# Fitting a nanobody to an SMI1/KNR4 family protein

This site on an SMI1/KNR4 family protein mixes greasy side chains with charged groups and exposed backbone. A binder has to cover the nonpolar surface while giving the polar groups partners to replace the water they lose.

Target sequence: MPQGIRVFAKEFLVENYDCSEYLSKYEGGYYDNEACLQLLLPISEVAIDTKHQHLVIGHAGSDGIEFCYRIHKPGVWVFYPIEFEFQMVAANIGQLIEGWCNGTIKV

Starting nanobody (VHH): QLQLVESGGGLVQAGGSLRLSCTASGSAELMGWFRQGPGKEREFVAVISADGGLTYYVDSVKGRFTISRDNAKNTLYLQMNSLKSEDTAVYYCAATRSTKVAAEEYWGKGTRVTVSS

Computed backbone of the complex, before any changes:
């Protein structure tokens, strides 16, 4: 019989979010040493926001702004909780990290 | 520990209906149905959150299956209509106590559904 926690999450996540890069390369999170900021969360802290159906994978370090995947949408998004709005900011996590670190992606 | 007990499986003719139930020993945040057909890998069927904001189905069952839950009874349901032979599987109830994706998963032992043509 199948495994515990990781089988349920992976089957659902892989089928419904464009999150394979996170799961294969970033499940340990990502800490930006220059900004002293945990940009991406470790998998133990990743959660689904059930009200807006997005997968929260990180924080921009201000005002509750989240990095996320959206259900059945490609790319990496930002959720602005005050406006209740999503904005796509990168095609993938590699581009998010590069753009964040060189200043071309800002929230 | 959260215990999950499925019921309602059985033999049904194609085109028929069946309702599965899963009773949990306590509260859960995410609950869902998975199934494993003969010689196949287990696959996701449907998920529902406690607040109902996340309700989702695999494409092959959309329009035919309905997931629901009664939080007061800690019970999850799957109404299966217009059943096809490819729906034949052991159906498993699964749950987590939080929306964190690494949360511990709890699984039932499964209930068998056989759809005859």
């Amino acid at each position: 019989m199948p495994q515990g926690i990781r089988v349920f999450a992976k089957e659902f996540l892989v089928e419904n979010y464009d999150c394979s890069e996170y799961l294969s390369k970033y499940e340990g999170g990502y800490y930006d040493n220059e900004a002293c900021l945990q940009l991406l969360l470790p998998i133990s802290e990743v959660a689904i926001d059930t009200k807006h159906q997005h997968l929260v994978i990180g924080h921009a370090g201000s005002d509750g702004i989240e990095f996320c995947y959206r259900i059945h949408k490609p790319g990496v998004w930002v959720f602005y909780p005050i406006e209740f709005e999503f904005q796509m900011v990168a095609a993938n996590i590699g581009q998010l990290i590069e753009g964040w670190c060189n200043g071309t992606i800002k929230v | 520990q959260l215990q999950l007990v499925e019921s309602g499986g059985g033999l049904v003719q194609a085109g028929g209906s069946l309702r599965l139930s899963c009773t949990a020993s306590g509260s859960a945040e995410l609950m869902g149905w998975f199934r494993q057909g003969p010689g196949k890998e287990r696959e996701f069927v449907a998920v529902i959150s406690a607040d109902g904001g996340l309700t989702y189905y695999v494409d092959s069952v959309k329009g035919r299956f309905t997931i629901s839950r009664d939080n007061a009874k800690n019970t999850l349901y799957l109404q299966m209509n217009s059943l096809k032979s490819e729906d034949t599987a052991v159906y498993y109830c699964a749950a987590t106590r939080s929306t964190k994706v690494a949360a511990e998963e709890y699984w039932g032992k499964g209930t068998r559904v056989t759809v005859s043509s």

All structures and outcomes here come from computation, and none from measurement. Numbering runs sequentially along each chain, with no antibody scheme, and residues belong to the binder unless marked as the target's. Each mutant is made from and compared with the template, meaning the best design so far.

In the starting model, T99 and V101 form backbone hydrogen bonds with target I48 and V46. L54 and its neighbours gather around target T50, while F34, A94, T96, E105 and W107 surround target F8.

1. Should we expect S to N at position 49 to leave binding intact, or change it? The prediction is a change, much for the worse. S49 rests against target T50, whereas the longer N49 hydrogen-bonds to target Q53. D51 loses its hydrogen bond to target T50, R42 its salt bridge to target E11, and F44 its contact with target F12. The new bond and some added packing elsewhere apparently cannot repay the disturbance.

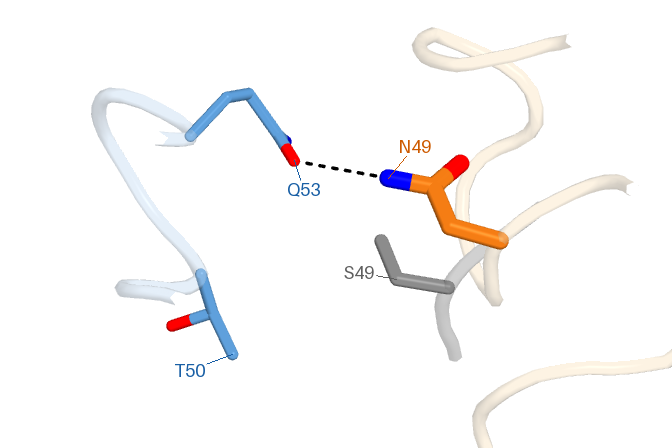
S to N at position 49 beside target T50 and Q53, with the old side chain gray, the new one orange and target residues blue. The close-ups each come from a single predicted structure, whose polar contacts are dashed; the text follows the consensus of the predictions, so the two can differ.

2. Good or bad for binding: A to I at position 94 with K to T at position 100? Very bad, as modelled. Position 94 meets target F8 either way. K100 forms a salt bridge with target E45, but the short, neutral T100 only grazes target V46 and A47. The lost charge pair or the added bulk at 94 could be responsible.

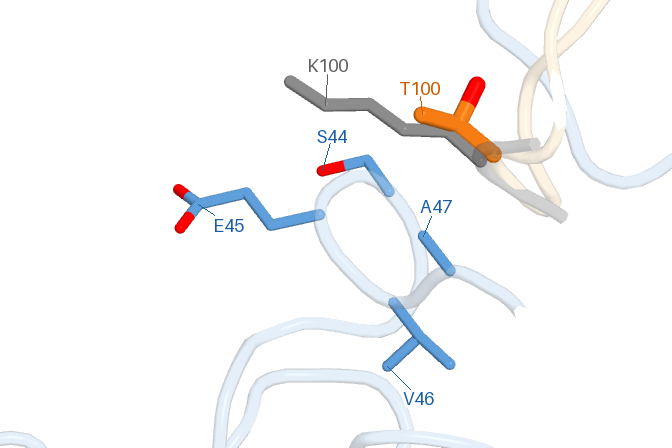
K to T at position 100, with target S44, E45, V46 and A47.

3. What is V to W at position 101 likely to do to binding? It is predicted to diminish it. V101 sits in a nonpolar pocket of target L13, I43, V46 and I48. W101 keeps the backbone bond but trades packing against target V46 and I48 for target A9 and K10. The nanobody shifts, and F34 leaves target F8 and E11, suggesting that the ring is too big for the original fit.

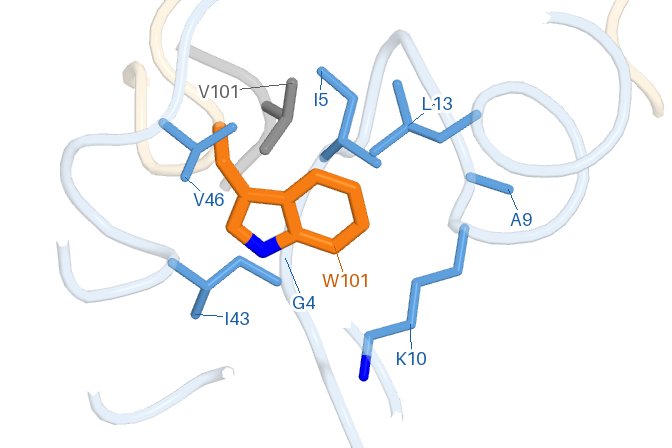
V to W at position 101, with target residues including A9, K10, L13, I43 and V46.

4. Which direction does affinity move with Y to L at position 56 and V to I at position 101? Upward, by prediction, and this mutant becomes the template. Y56 lies against target I71 and H72, while L56 meets the wholly nonpolar pair of target F12 and I71, and L54 gives up target F12. I101 keeps the backbone bond and touches target L13, I43 and V46. Both swaps plausibly suit greasy surfaces, but neither can take the credit alone.

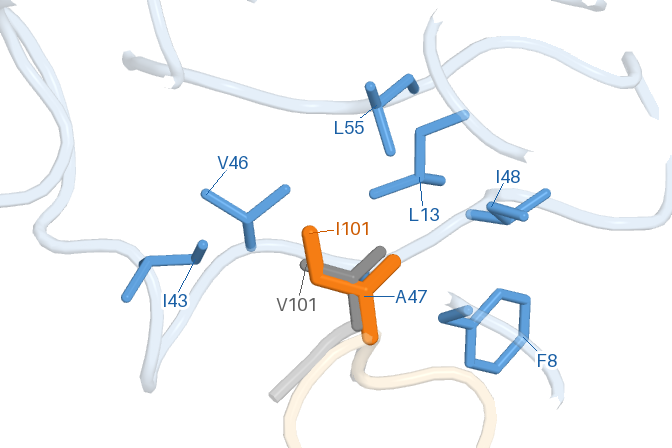
V to I at position 101, with target residues including L13, I43, V46 and I48.

5. Should we expect D to E at position 51 and L to I at position 54 to leave binding intact, or change it? Predicted binding changes greatly for the worse. I54 touches target I48, T50 and Q53 just as L54 does. E51 keeps the charge of D51 but loses its hydrogen bond to target T50 and finds no lasting partner. The extra carbon may misplace the carboxylate, though altered branching at 54 could also matter.

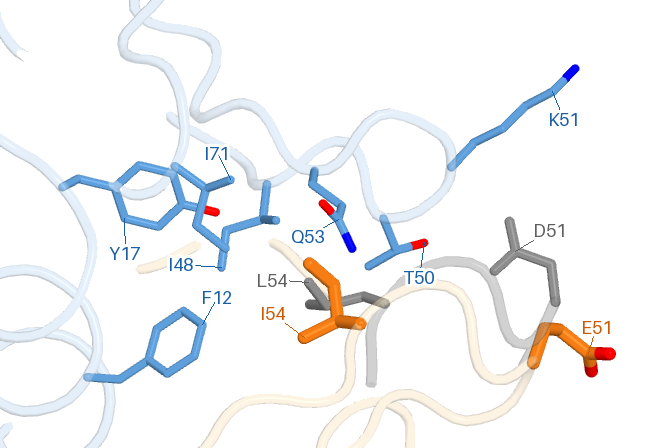
L to I at position 54 and D to E at position 51, with target residues including I48, T50 and Q53.

6. Good or bad for binding: L to Y at position 56 with K to G at position 100? Very bad, in the prediction. Y56 leaves target F12 for target H72, to which it hydrogen-bonds. In this template K100 only brushes target S44 through A47, and G100 brushes less still. Glycine removes a positive charge near target E45 and may loosen the loop, but its effect is mixed with that of the tyrosine.

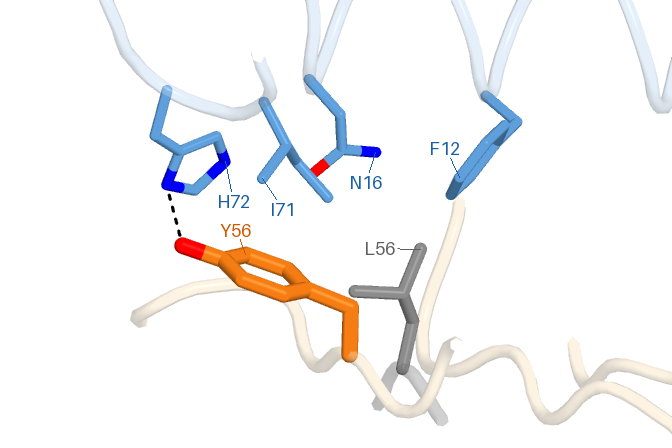
L to Y at position 56, with target F12, N16, I71 and H72.

7. What are E to M at position 29 and I to F at position 101 likely to do to binding? They are expected to diminish it. M29 settles against target T50, which E29 hardly reaches. F101 keeps the backbone bond and adds one to target R6, but like tryptophan it spreads toward target A9 and K10 and stops packing against target V46. An aromatic ring may fit this pocket poorly, although the swap at 29 clouds that reading.

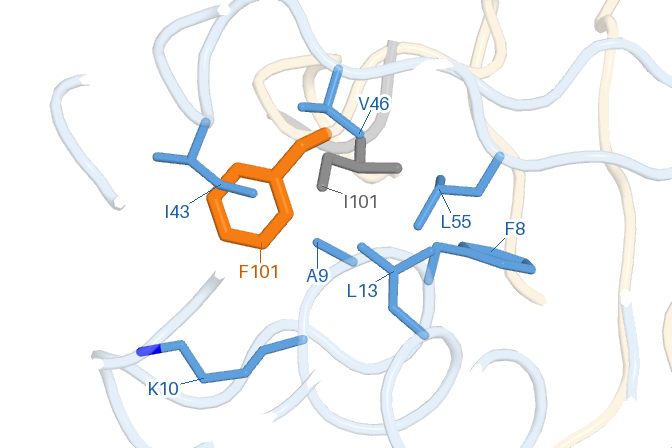
I to F at position 101, with target residues including A9, K10, L13, I43 and V46.

8. Which direction does affinity move with E to R at position 29? Nowhere much: computed affinity stays about level, and the template is kept. E29 skims target T50, and R29 makes no persistent contact. Reversing the charge probably matters little because this position lies at the rim.

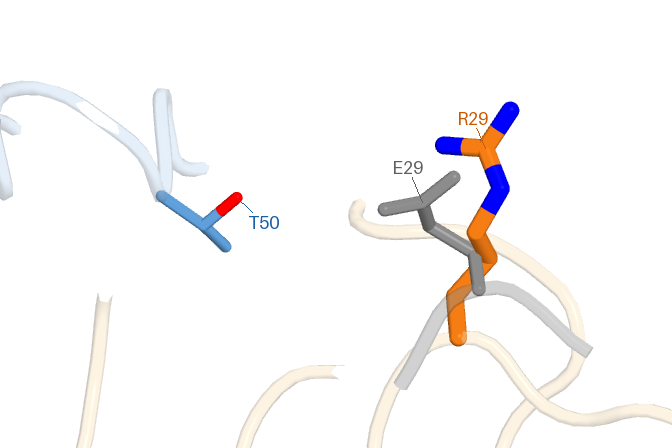
E to R at position 29, with target T50.

9. Should we expect T to V at position 96 to leave binding intact, or change it? The model has it changing for the worse. T96 lightly touches target V7 and F8, and V96 has no regular partner. Such faint contacts do not explain the loss. Valine puts a methyl in place of a hydroxyl, which may help shape the binder's own loop.

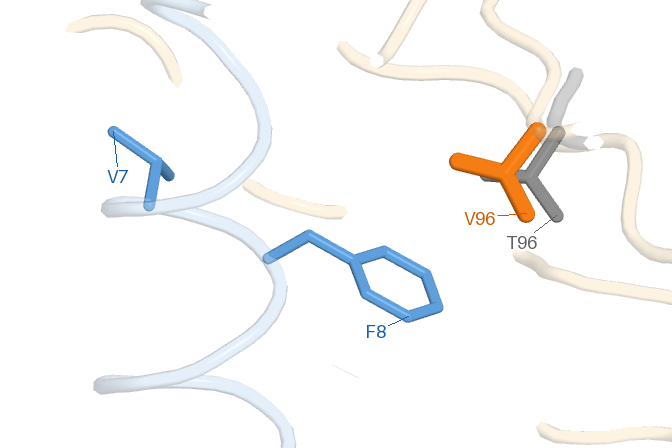
T to V at position 96, with target V7 and F8.

10. Good or bad for binding: L to N at position 54? Predicted to be very bad. L54 covers target I48, T50 and Q53. The polar N54 turns to target T50 and K51, hydrogen-bonding to the backbone of the former. Meanwhile D51, G53 and T99 lose hydrogen bonds to target T50, Q53 and I48, respectively. Leucine's nonpolar packing seems to hold the surrounding polar contacts in place.

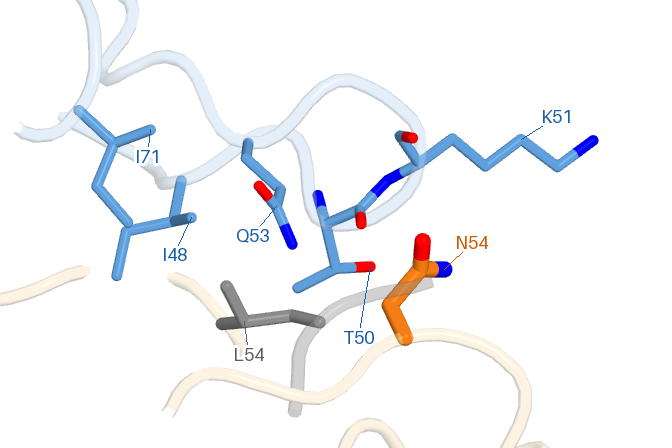
L to N at position 54, with target I48, T50, K51, Q53 and I71.

11. What is I to R at position 101 likely to do to binding? It is predicted to diminish it sharply. I101 nestles among target L13, I43 and V46, but the arginine mutant cannot be placed reliably on the target, so its contacts are unknown. Burying a long, charged side chain in that greasy pocket would probably be costly.

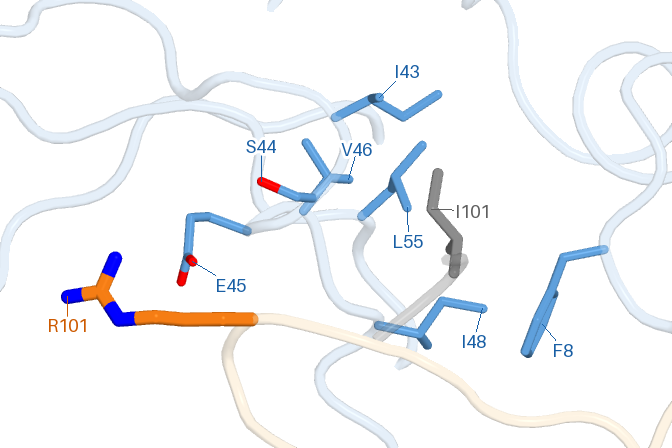
I to R at position 101, overlaid on the template's pose, with target residues including I43, V46 and I48.

12. Which direction does affinity move with L to Y at position 56 and K to R at position 100? Downward, as computed. Y56 again leaves target F12, lying against target N16, I71 and H72 and hydrogen-bonding to the histidine. R100 keeps lysine's charge and light contacts. The loss is milder than in mutant 6, which differs only at 100, so a long, positive side chain appears preferable to glycine there.

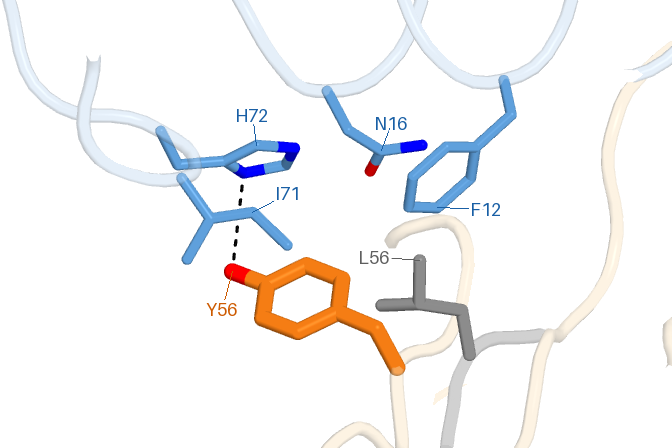
L to Y at position 56, shown with target F12, N16, I71 and H72.

13. Should we expect T to W at position 99 and E to V at position 105 to leave binding intact, or change it? Expect a large change for the worse. W99 keeps the backbone pairing with target I48 but loses threonine's additional hydrogen bond there. It leans on target T50, which S49 and D51 both release. V105 touches target F8, but gives up glutamate's packing against target R6 and V7 and its bonds to the backbone of target V7 and F8. Either swap could contribute.

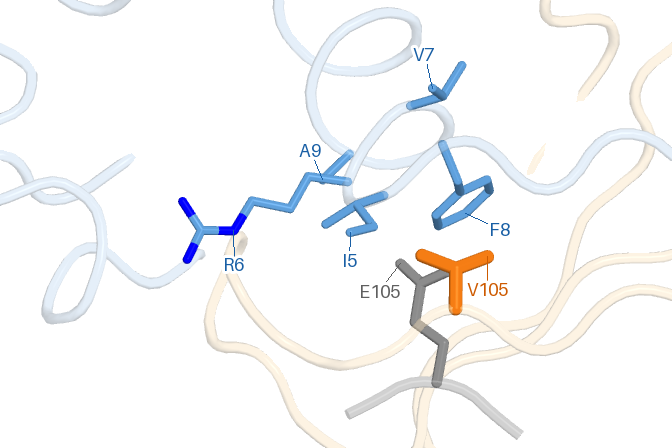
E to V at position 105, with target I5, R6, V7, F8 and A9.

14. Good or bad for binding: T to R at position 99 with E to V at position 105? Bad, according to the model. V105 loses the same bonds as before. R99 reaches target T50 while retaining the hydrogen bonding to target I48, and S49 and D51 keep their contacts. Only position 99 differs from mutant 13, so the smaller loss suggests that flexible arginine is easier to accommodate than tryptophan.

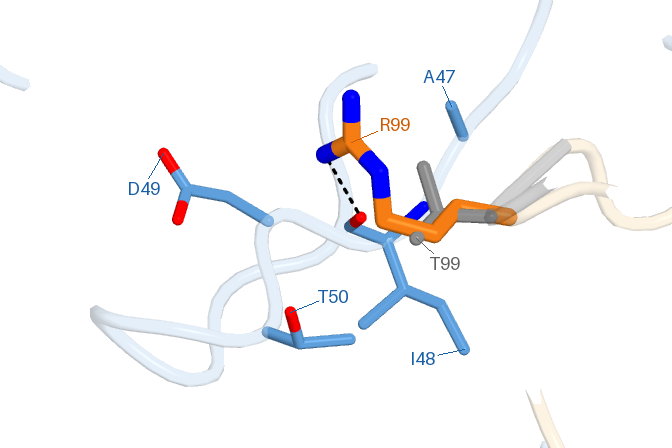
T to R at position 99, with target A47, I48, D49 and T50.

15. What are I to L at position 101 and E to I at position 105 likely to do to binding? Diminish it, the prediction says. L101 preserves isoleucine's contacts and also reaches target L55. I105 lies along target I5, R6 and V7 without glutamate's hydrogen bonds to the target backbone. Those missing bonds are a plausible cause, but the two swaps are not separated.

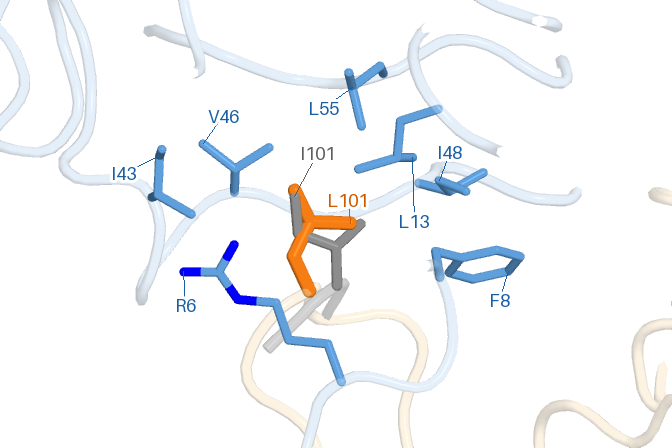
I to L at position 101, with target residues including L13, I43, V46 and L55.

16. Which direction does affinity move with L to F at position 30? Predicted affinity moves upward, and this mutant becomes the template. L30 touches only target F8, whereas F30 spans target F8, I48 and T50. I101 also gains contact with target I48. The broad ring probably fills spare room, enough to outweigh any repulsion as D59 comes near the likewise negative target E15.

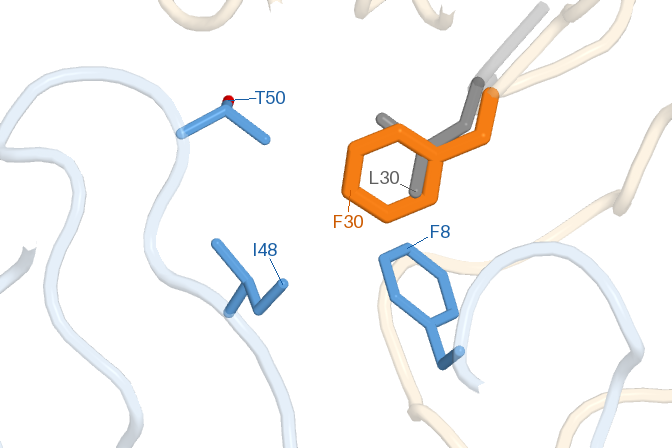
L to F at position 30, with target F8, I48 and T50.

17. Should we expect S to D at position 49 to leave binding intact, or change it? Modelled binding changes, much for the worse. D49 loses serine's contact with target T50 and finds no stable replacement. As with asparagine here, the hydrogen bond from D51 to target T50 disappears. Since both a neutral and an acidic replacement do this, size seems a better explanation than charge alone.

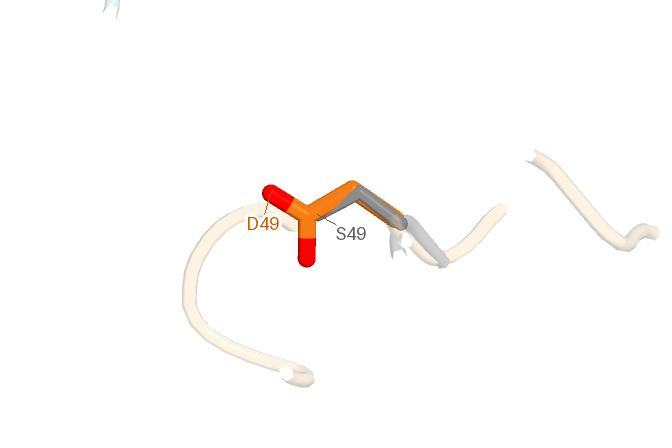
S to D at position 49, with the old binder overlaid on the new pose and no target residue near enough to draw.

18. Good or bad for binding: E to R at position 105? Bad, by prediction. In this template E105 rests against target R6 and hydrogen-bonds to its backbone. R105 moves to target I5 and V7, bonding to the latter's backbone, and W107 also loses target R6. A positive charge may be unwelcome beside that arginine, and a backbone bond alone seems not to replace glutamate.

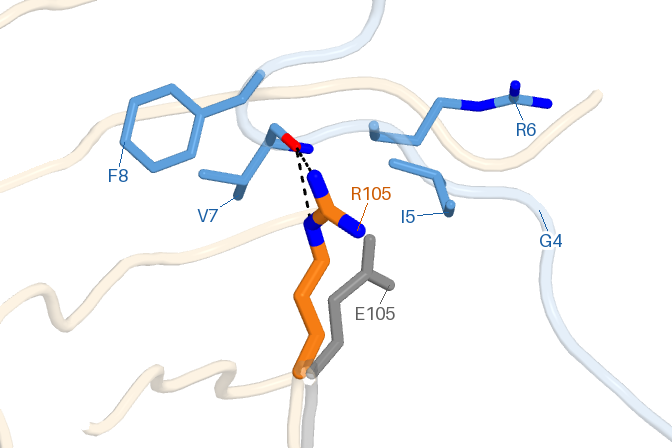
E to R at position 105, with target G4, I5, R6, V7 and F8.

The best design overall is mutant 16, which carries L to F at position 30, Y to L at position 56 and V to I at position 101. Its predicted binding is far better than that of the starting nanobody, and its interface is modelled with confidence.

Final sequence: QLQLVESGGGLVQAGGSLRLSCTASGSAEFMGWFRQGPGKEREFVAVISADGGLTLYVDSVKGRFTISRDNAKNTLYLQMNSLKSEDTAVYYCAATRSTKIAAEEYWGKGTRVTVSS

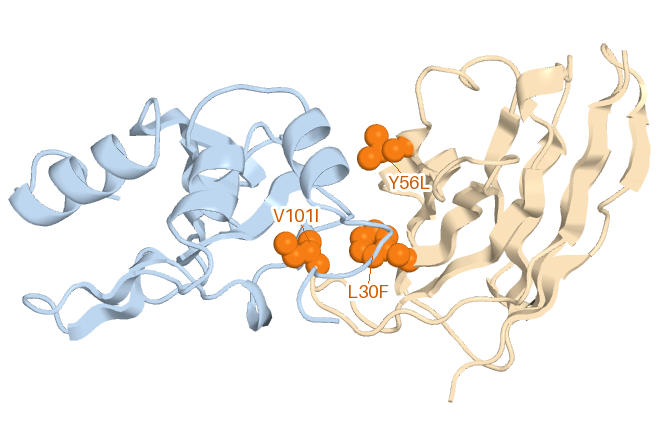
The whole final complex, with the target pale blue, the binder pale orange and the side chains that differ from the start as orange spheres.

For this target, the predictions favor well-sized nonpolar side chains around a backbone pairing that joins positions 99 and 101 to target I48 and V46. Position 101 does best with a medium aliphatic residue facing target L13, I43 and V46, while position 30 benefits from an aromatic ring across target F8, I48 and T50. Leucine suits position 54, against target I48, and position 56, against target F12 and I71, although the gain from L56 and I101 is seen only as a pair.

They also favor keeping the polar residues: small S49 and hydrogen-bonding D51 at target T50, threonine at 96 and 99, positive K100 near target E45, and E105 at the backbone around target R6. The evidence for 51, 99 and 100 comes only from paired swaps. Position 29 tolerates a charge reversal. The swaps to avoid, on these predictions, are larger residues at 49, a polar residue at 54, aromatic or charged residues at 101, tryptophan at 99, glycine at 100, and nonpolar or positive replacements at 105.